# Side-chain swaps in a minibinder against the acetyltransferase YdaF

A tryptophan, with its broad indole ring, sits on a strand of our target, the putative ribosomal N-acetyltransferase YdaF from Bacteroidota. The site around it mixes aromatic, polar and charged side chains.

The target sequence: MNSIENFQELETNRLRLRRLEEIDWPMILYLRSDKEVNKYVNRQSAETKEKALAFITKTNNDINNGQLYQWCISLKNSPAMIGNICLWNFSQDRKTAEMGYDLSPEFQGQGIMNEAVKAVLNFGFIQLELDLIEAFTSKRNESSKKLLLRNNFKWNGSRNDPDDPDNLIYEIYKENYRCKP

The starting minibinder, 74 residues long: MFKTKLTKKEKKIHKIIKGLVDEAIKIGIDDDELIYILRDIIVELIYKYSGDKEPFRNLQRKLLKFNGVGPEIN

Computed backbone of the complex, before any changes:
């Protein structure tokens, strides 16, 4: 583990967090184009197969360059992609990163993203030696706020997202990640 | 701030950079690939010269979201 690439696939009780593959393009297209999935995010919403394949290629290039860690989420007993989770937007000193995630609506409400978040927090703080992980989420996204709070993120009301006034910035420091009740 | 005009030196640099972009297009690079490469170069310059000050972290975040990665919170 002395290379510049630290990406590794992760597993939980129910989940495999794996690298995106070309076969995932239909779910990528859906997640990045569906209006209900994207109601709280401001990103390109009209995707084609060609754009979804290009996204997968660019994502894997960013992983190889150390700019991004993004996992496709699947159930262990099914290869089909059901969501994403990532660490991105790294600080220059590589001690701060941002977490992002989405999950197909069909799989929400089952604790799946909570499992994935716990695995990625462990990877970020232990393997990447991060000091701080941030998450930006819409103040209107109640399920995301609850998920972040459940995982010991704390809202920082003194910070604002200059590009989206509806976003709240949640933070978790390494020392609070290991803290037990 | 909205009416800041380029100095003579800045106009000269702008012309040089635009010429390089035009040459890249003649090579036949796809528009999306060109934008992606330019994004990566700017992000590298931010890392090298700007440090972790919040306005530059915000600019980095905005650039990384363009035609690529970004927060995917459902």
């Amino acid at each position: 583990m002395n290379s510049i690439e630290n990406f590794q696939e992760l597993e939980t009780n129910r989940l495999r967090l794996r690298r995106l593959e070309e076969i995932d393009w239909p779910m990528i297209l859906y997640l990045r184009s569906d209006k209900e999935v994207n109601k709280y995010v401001n990103r390109q919403s009209a995707e084609t197969k060609e754009k979804a394949l290009a996204f997968i290629t660019k994502t894997n290039n960013d992983i190889n360059n150390g700019q991004l860690y993004q996992w496709c989420i699947s159930l262990k007993n099914s290869p089909a992609m059901i969501g994403n989770i990532c660490l991105w937007n790294f600080s220059q000193d590589r001690k701060t990163a941002e977490m992002g995630y989405d999950l197909s609506p069909e799989f929400q409400g089952q604790g799946i993203m909570n499992e994935a978040v716990k695995a990625v927090l462990n990877f970020g703080f232990i393997q990447l030696e991060l000091d701080l992980i941030e998450a930006f989420t819409s103040k209107r996204n109640e399920s995301s706020k609850k998920l972040l709070l459940r995982n010991n993120f704390k809202w920082n009301g003194s910070r604002n997202d200059p590009d989206d006034p509806d976003n709240l910035i949640y933070e978790i420091y390494k020392e609070n990640y290991r803290c037990k009740p | 701030m909205f009416k800041t005009k380029l100095t003579k030196k800045e106009k000269k640099i702008h012309k040089i950079i635009k010429g390089l972009v035009d040459e890249a297009i003649k090579i036949g690079i796809d528009d999306d690939e060109l934008i992606y490469i330019l994004r990566d170069i700017i992000v590298e310059l931010i890392y090298k010269y700007s440090g972790d000050k919040e306005p530059f972290r915000n600019l980095q975040r905005k650039l990384l979201k363009f035609n690529g990665v970004g927060p995917e919170i459902n």

Every structure and every effect on binding described here is a computational prediction, not a measurement. Each mutant is made from, and compared with, the parent sequence, meaning the best design so far. The starting design has no reliably predicted position on the target.

## E54D

Binder Glu54, in helix 3, has no assignable target partner and is shortened to aspartate. The prediction for E54D is probably a neutral change. The charge is conserved, the binder's position remains uncertain, and the swap is not kept.

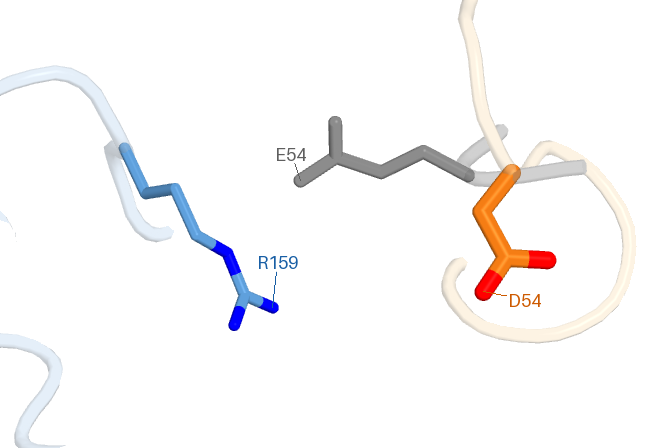
E54D with target Arg159, showing the old side chain in gray, the new one in orange and the target in blue. These views use one predicted model apiece and draw its polar contacts as dashes; the text counts only contacts that most of the models share.

## E72P

Binder Glu72, in the C-terminal loop, also lacks a defined partner and becomes a rigid, uncharged proline. In the model, this mutant behaves much like the parent sequence. It finds no definite placement either and is set aside.

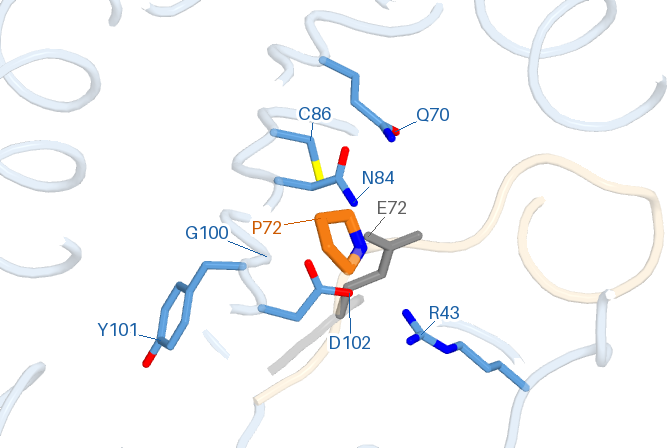
E72P with target residues including Arg43, Cys86 and Tyr101.

## R61N

Binder Arg61 is a long, positive side chain in helix 3, with no contacts we can trust. Swap in the short, neutral asparagine and the binder is expected to end up weaker. Neither version docks reliably, so contacts cannot explain the loss. Arginine stays.

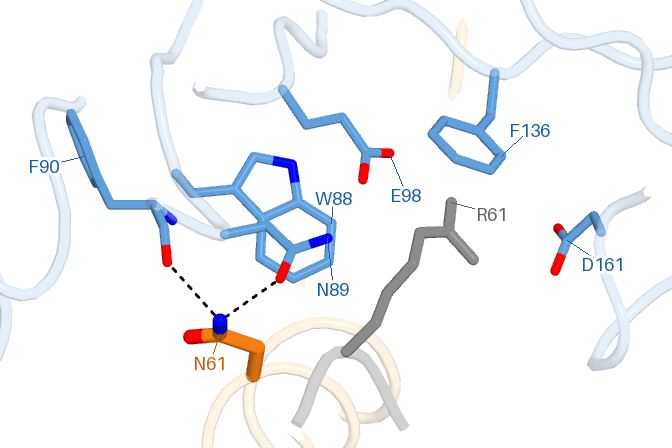
R61N with target residues including Trp88, Glu98 and Asp161.

## E72M

The unplaced binder Glu72 now becomes a flexible, hydrophobic methionine. Modeling suggests that the binder retains about the same affinity. Met72 only grazes target Val41, Arg43 and Trp88, probably burying too little surface to matter, and is not adopted.

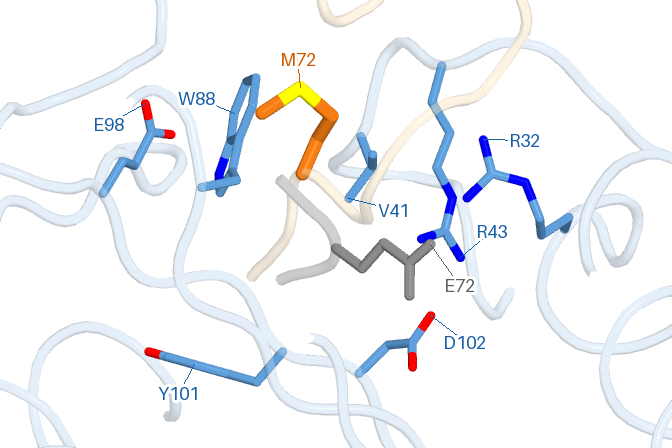
E72M with target residues including Val41, Arg43 and Trp88.

## D52P/R61M/K65T

These swaps remove the charges of binder Asp52, in a loop, and Arg61 and Lys65, in helix 3, none of which has a defined partner. The binder bearing them is predicted to engage the target less tightly than the parent sequence. Its placement stays unresolved, no single swap can be blamed, and all are dropped.

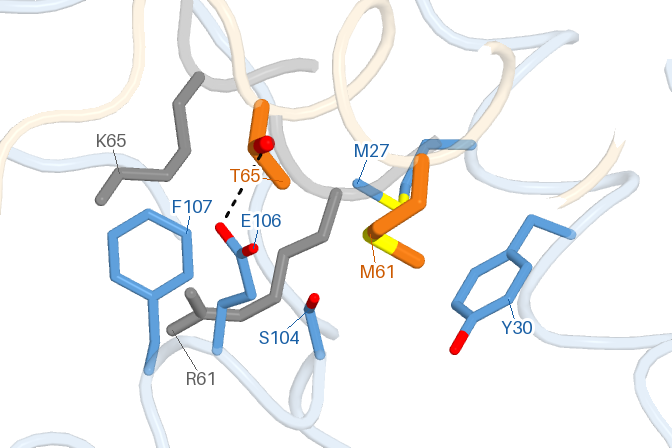
R61M/K65T, with the old binder laid onto the new pose and target Met27, Tyr30 and Phe107 among the residues drawn.

## E72S

Binder Glu72, still without a partner, becomes a small, polar serine. Relative to the parent sequence, predicted binding is essentially unchanged. No clear docking emerges, and glutamate stays. With proline, methionine and serine all neutral, this position seems not to limit the starting design.

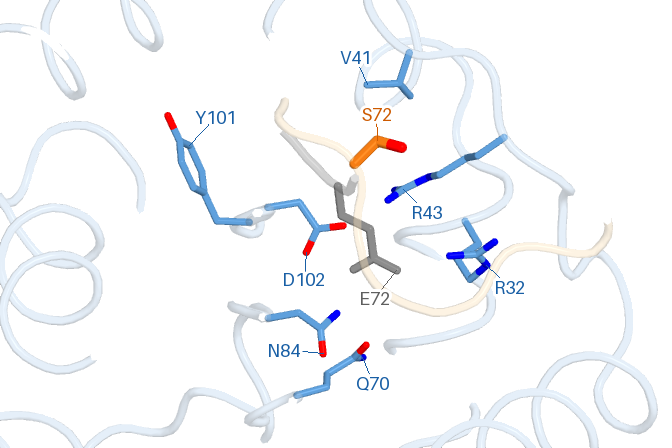
E72S with target residues including Val41, Arg43 and Tyr101.

## D40K

This swap reverses the charge of binder Asp40, in helix 2, which has no assignable contacts. The prediction for D40K is probably a far better binder. The design now takes a definite position, with Lys40 forming a salt bridge to target Asp62. A likely reason is that aspartate would repel this carboxylate, whereas lysine reaches and attracts it. The mutant becomes the parent sequence.

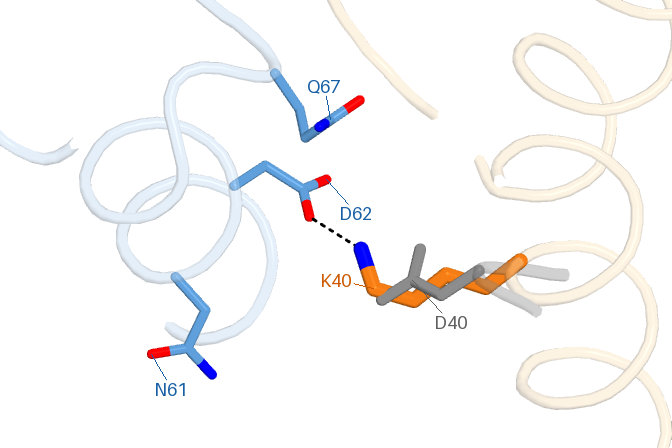
D40K with target Asn61, Asp62 and Gln67.

## F66K

Binder Phe66, in helix 3, only brushes target Gln44 and is replaced by lysine. In the model, this mutant behaves as a severely compromised binder. It loses its defined placement, which so slight a contact hardly explains. Perhaps the ring supports the binder's own fold. Phenylalanine stays.

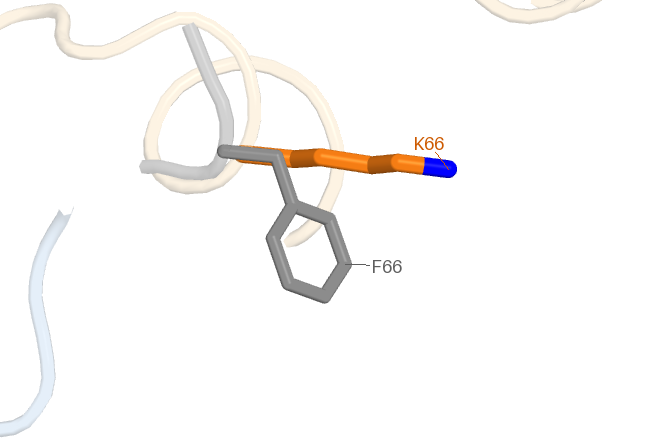
F66K, with no target residue close enough to be drawn.

## D52V

The binder's loop residue Asp52 rests against target Ser91 and Gln92 and hydrogen-bonds to the Gln92 backbone, while lying near the like-charged target Asp93. Swap in valine and the binder is expected to end up much weaker. It no longer docks reliably. Valine's side chain cannot hydrogen-bond, and that loss probably outweighs any relief from repulsion. Aspartate is retained.

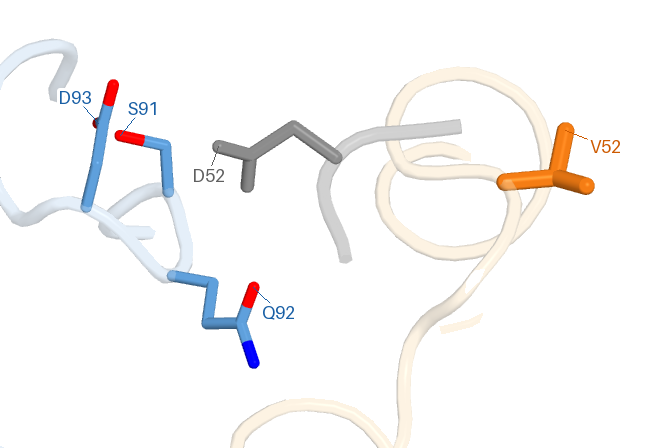
D52V laid onto the earlier design's pose, with target Ser91, Gln92 and Asp93.

## P71I

Binder Pro71, in the C-terminal loop, lies against target Gln70, Asn84, Cys86 and Tyr101. Modeling suggests that, with isoleucine here, the binder gains affinity.

Ile71 keeps those neighbors, adds target Gly100 and makes a backbone hydrogen bond to target Trp88, although binder Val69 loses its contact with that tryptophan. The larger hydrophobic side chain probably fills the space better, and removing proline's ring may let the backbone adjust. P71I is carried forward.

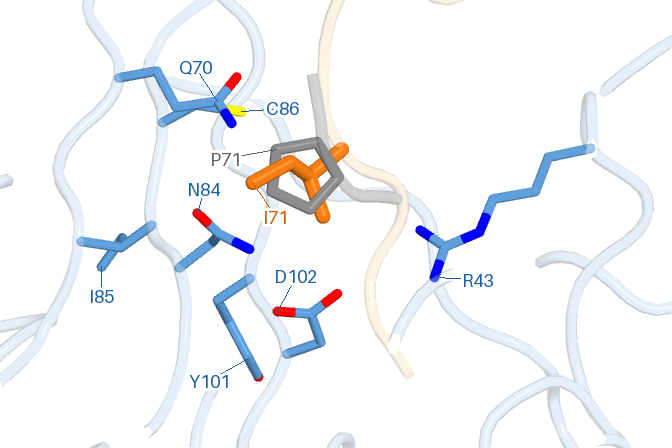
P71I with target residues including Gln70, Asn84, Cys86 and Tyr101.

## K40D/V69L/I71P

Binder Lys40, paired with target Asp62, and Ile71, seated by target Cys86 and Tyr101, revert to their starting identities. The binder's loop residue Val69, touching target Leu68, becomes leucine. This mutant is predicted to engage the target far less tightly than the parent sequence.

Its placement becomes uncertain, and it is discarded. Undoing two helpful swaps is the likely cause, so we learn little about leucine itself.

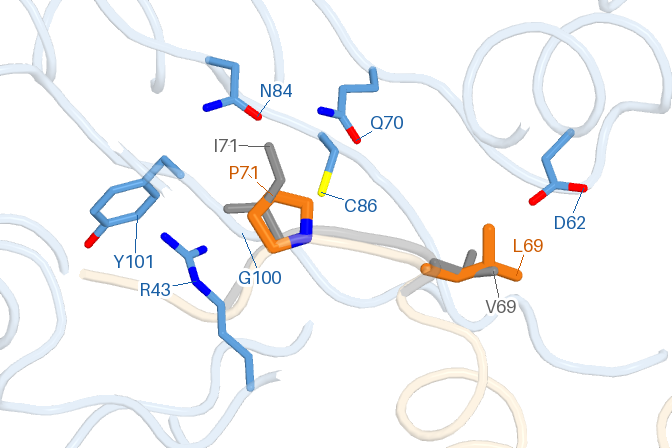
V69L/I71P with target residues including Asp62, Gln70, Cys86 and Tyr101.

## Y47K/K53P/V69L

Binder Tyr47, in helix 2, lies against target Ser91, Gln92 and Arg94. In the binder's loops, Lys53 has no persistent partner and Val69 touches target Leu68. With lysine, proline and leucine in their respective places, predicted binding improves.

Lys47 keeps only Gln92, Pro53 makes no lasting contact, and Leu69 reaches target Lys58 and Asp62 as well as Leu68. Binder Arg39 takes over the Asp62 salt bridge from Lys40, binder Glu54 pairs with target Arg159, and binder Arg57 meets target Thr96. Binder Lys48 and Gly51 lose their backbone hydrogen bonds to Gln92.

Leucine's longer reach or a loop stiffened by proline could help, but their effects cannot be separated. All three swaps enter the parent sequence.

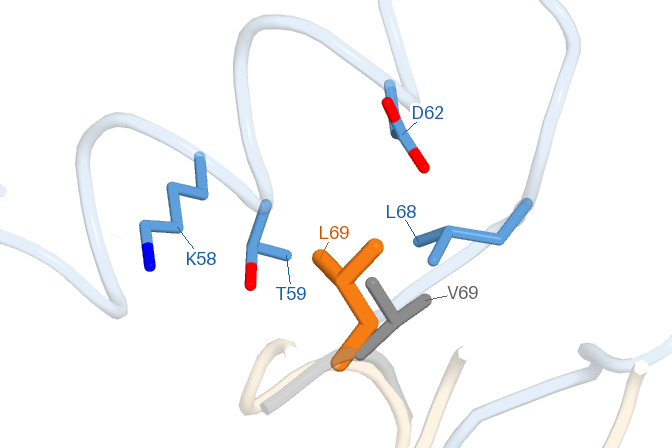
V69L with target Lys58, Thr59, Asp62 and Leu68.

## F2S/I35Y/K47F

Binder Phe2, in the N-terminal loop, and Ile35, in helix 2, have no regular target partners, while binder Lys47 touches target Gln92. They become serine, tyrosine and phenylalanine, respectively. The prediction is probably a worse binder.

Ser2 and Tyr35 find no partners, and Phe47 still meets Gln92. Binder Asn67 gains a hydrogen bond to target Lys58, but binder Arg57 leaves target Thr96 and binder Leu69 leaves target Asp62. Lost packing may contribute, though no swap can be singled out. None is kept.

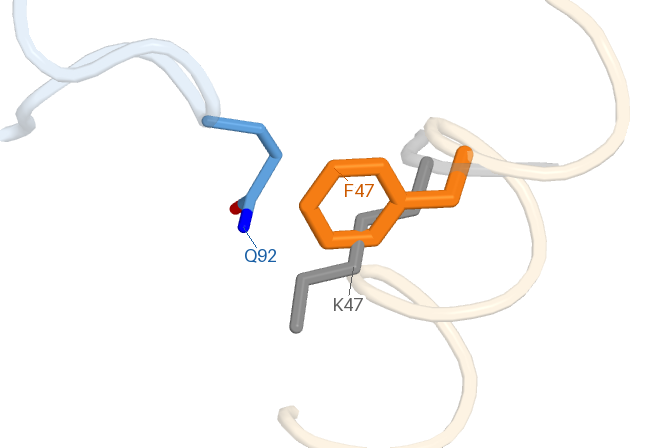
K47F with target Gln92.

## Y36D

Binder Tyr36, in helix 2, makes no sustained target contact and becomes aspartate. In the model, this mutant behaves as an improved binder.

Asp36 has no steady partner either. Elsewhere, binder Phe2 replaces Arg57 against target Thr96, and binder Asn67 hydrogen-bonds to target Lys58. The benefit appears indirect, perhaps arising from the altered charge of helix 2, and the contacts do not settle its cause. Y36D joins the parent sequence.

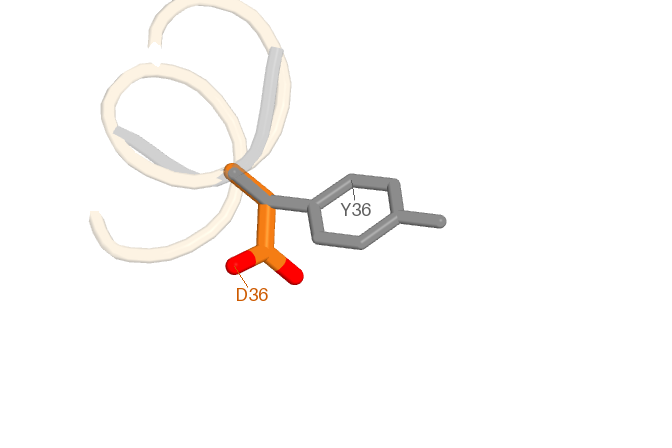
Y36D, with no target residue near enough to be drawn.

## G68A

Binder Gly68, in the loop after helix 3, skims target Arg32 and Phe55. Swap in alanine and the binder is expected to end up far weaker. One added methyl group leaves it without a dependable placement. The loop may need backbone angles that favor glycine, or there may be little room for a side chain. Glycine stays.

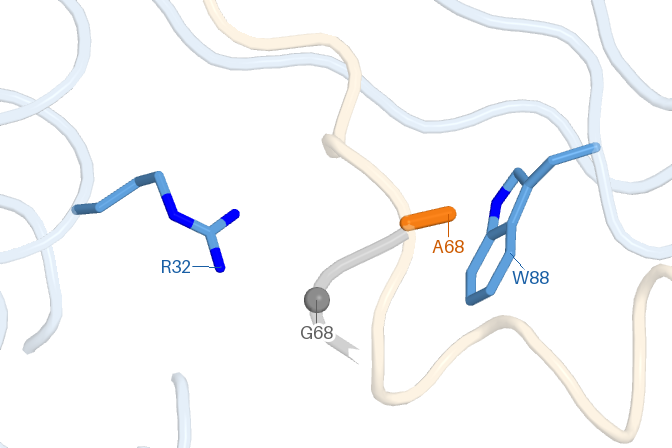
G68A laid onto the earlier design's pose, with target Arg32 and Trp88.

## K40D/F66K/E72P

Binder Lys40 and Phe66 now have no lasting target contacts, while binder Glu72 leans on target Val41. Modeling suggests that, upon K40D/F66K/E72P, the binder loses a great deal of affinity.

The binder shifts. Asp40 and Lys66 find no partners, Pro72 touches target Val41 and Arg43, and binder Ile71 gains target Ile85. However, binder Phe2 leaves target Thr96, and the salt bridges from binder Asp32 and Arg39 to target Lys58 and Asp62 break. F66K was damaging alone and is a plausible contributor, as is the charge reversal in helix 2. The parent sequence stands.

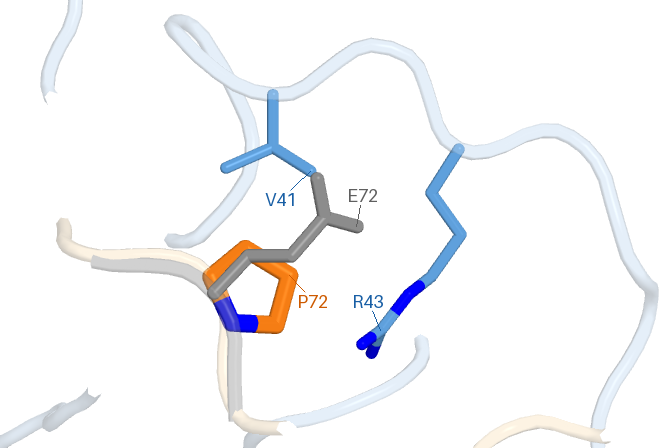
E72P with target Val41 and Arg43.

## F66K/G68A/E72P

This mutant alters binder Phe66, which lacks a steady partner, Gly68, which skims target Arg32 and Phe55, and Glu72, which touches target Val41. It is predicted to engage the target much less tightly than the parent sequence.

The binder moves, making backbone hydrogen bonds from Lys66 to target Arg32 and Gln44 and from Ala68 to Arg32. Ala68 also meets target Trp88, and Pro72 meets target Val37, Val41 and Asp102. Yet both helix 2 salt bridges and the Phe2 contact with Thr96 disappear, and binder Glu54 approaches the like-charged target Asp93. The new contacts apparently cannot repay those costs, and the swaps are dropped.

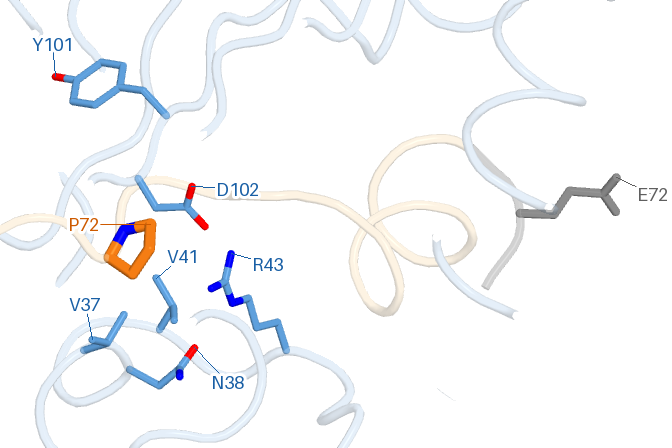
E72P, with the old binder laid onto the new pose and target Val37, Val41 and Asp102 among the residues drawn.

## I29E/G68A/E72P

The binder's loop residue Ile29, with no regular partner, becomes glutamate. Binder Gly68, by target Arg32 and Phe55, and Glu72, on target Val41, change as before. Relative to the parent sequence, predicted binding deteriorates sharply.

Glu29 finds no partner, Ala68 keeps glycine's faint contacts, and Pro72 adds target Arg43. Binder Arg61 and Asn74 gain target Trp88 and Asp102, respectively, but binder Asp32, Ile46 and Leu69 lose target Lys58, Gln92 and Leu68. G68A is the leading suspect because it was harmful alone, though the other swaps may contribute. None is kept.

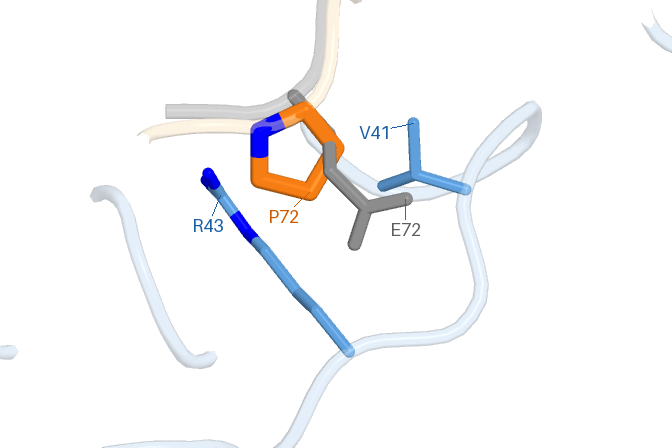
E72P beside target Val41 and Arg43.

## The resulting design: Y36D/D40K/Y47K/K53P/V69L/P71I

The best design overall is the parent sequence established by Y36D: MFKTKLTKKEKKIHKIIKGLVDEAIKIGIDDDELIDILRKIIVELIKKYSGDPEPFRNLQRKLLKFNGLGIEIN

It is predicted to bind far better than the starting design, through a confidently modeled interface.

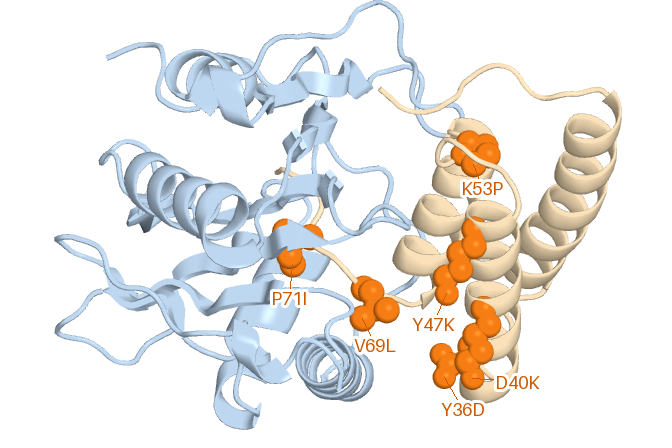
The final complex, with the target pale blue, the binder pale orange and side chains that differ from the start as orange spheres.

## What this target wants from a binder

The predictions favor aliphatic side chains in the binder's C-terminal loop. Ile71 sits among target Phe55, Cys86, Gly100 and Tyr101, and outperforms proline. Binder Leu69 covers target Leu68, and binder Ile73 meets target Tyr101 and Ala135, though neither was tested alone.

They also favor complementary charges along the helices. In helix 2, binder Asp32 and Arg39 pair with target Lys58 and Asp62. Lysine at binder position 40 and aspartate at 36 each helped when introduced, despite having no steady partner in the final model. In helix 3, binder Glu54 pairs with target Arg159, Arg57 with Glu134, Arg61 with Glu98 and Asp161, and Lys62 with Asp163.

The target's tryptophan, Trp88, is covered by the hydrocarbon portions of binder Leu64 and Lys65. At binder position 52, the models favor aspartate, which can hydrogen-bond to the backbone of target Gln92.

The predictions argue against valine at binder position 52, asparagine at 61, lysine in place of Phe66 and alanine in place of Gly68. Phe66 and Gly68 hardly touch the target, so sparse contacts alone do not mark a residue as safe to change.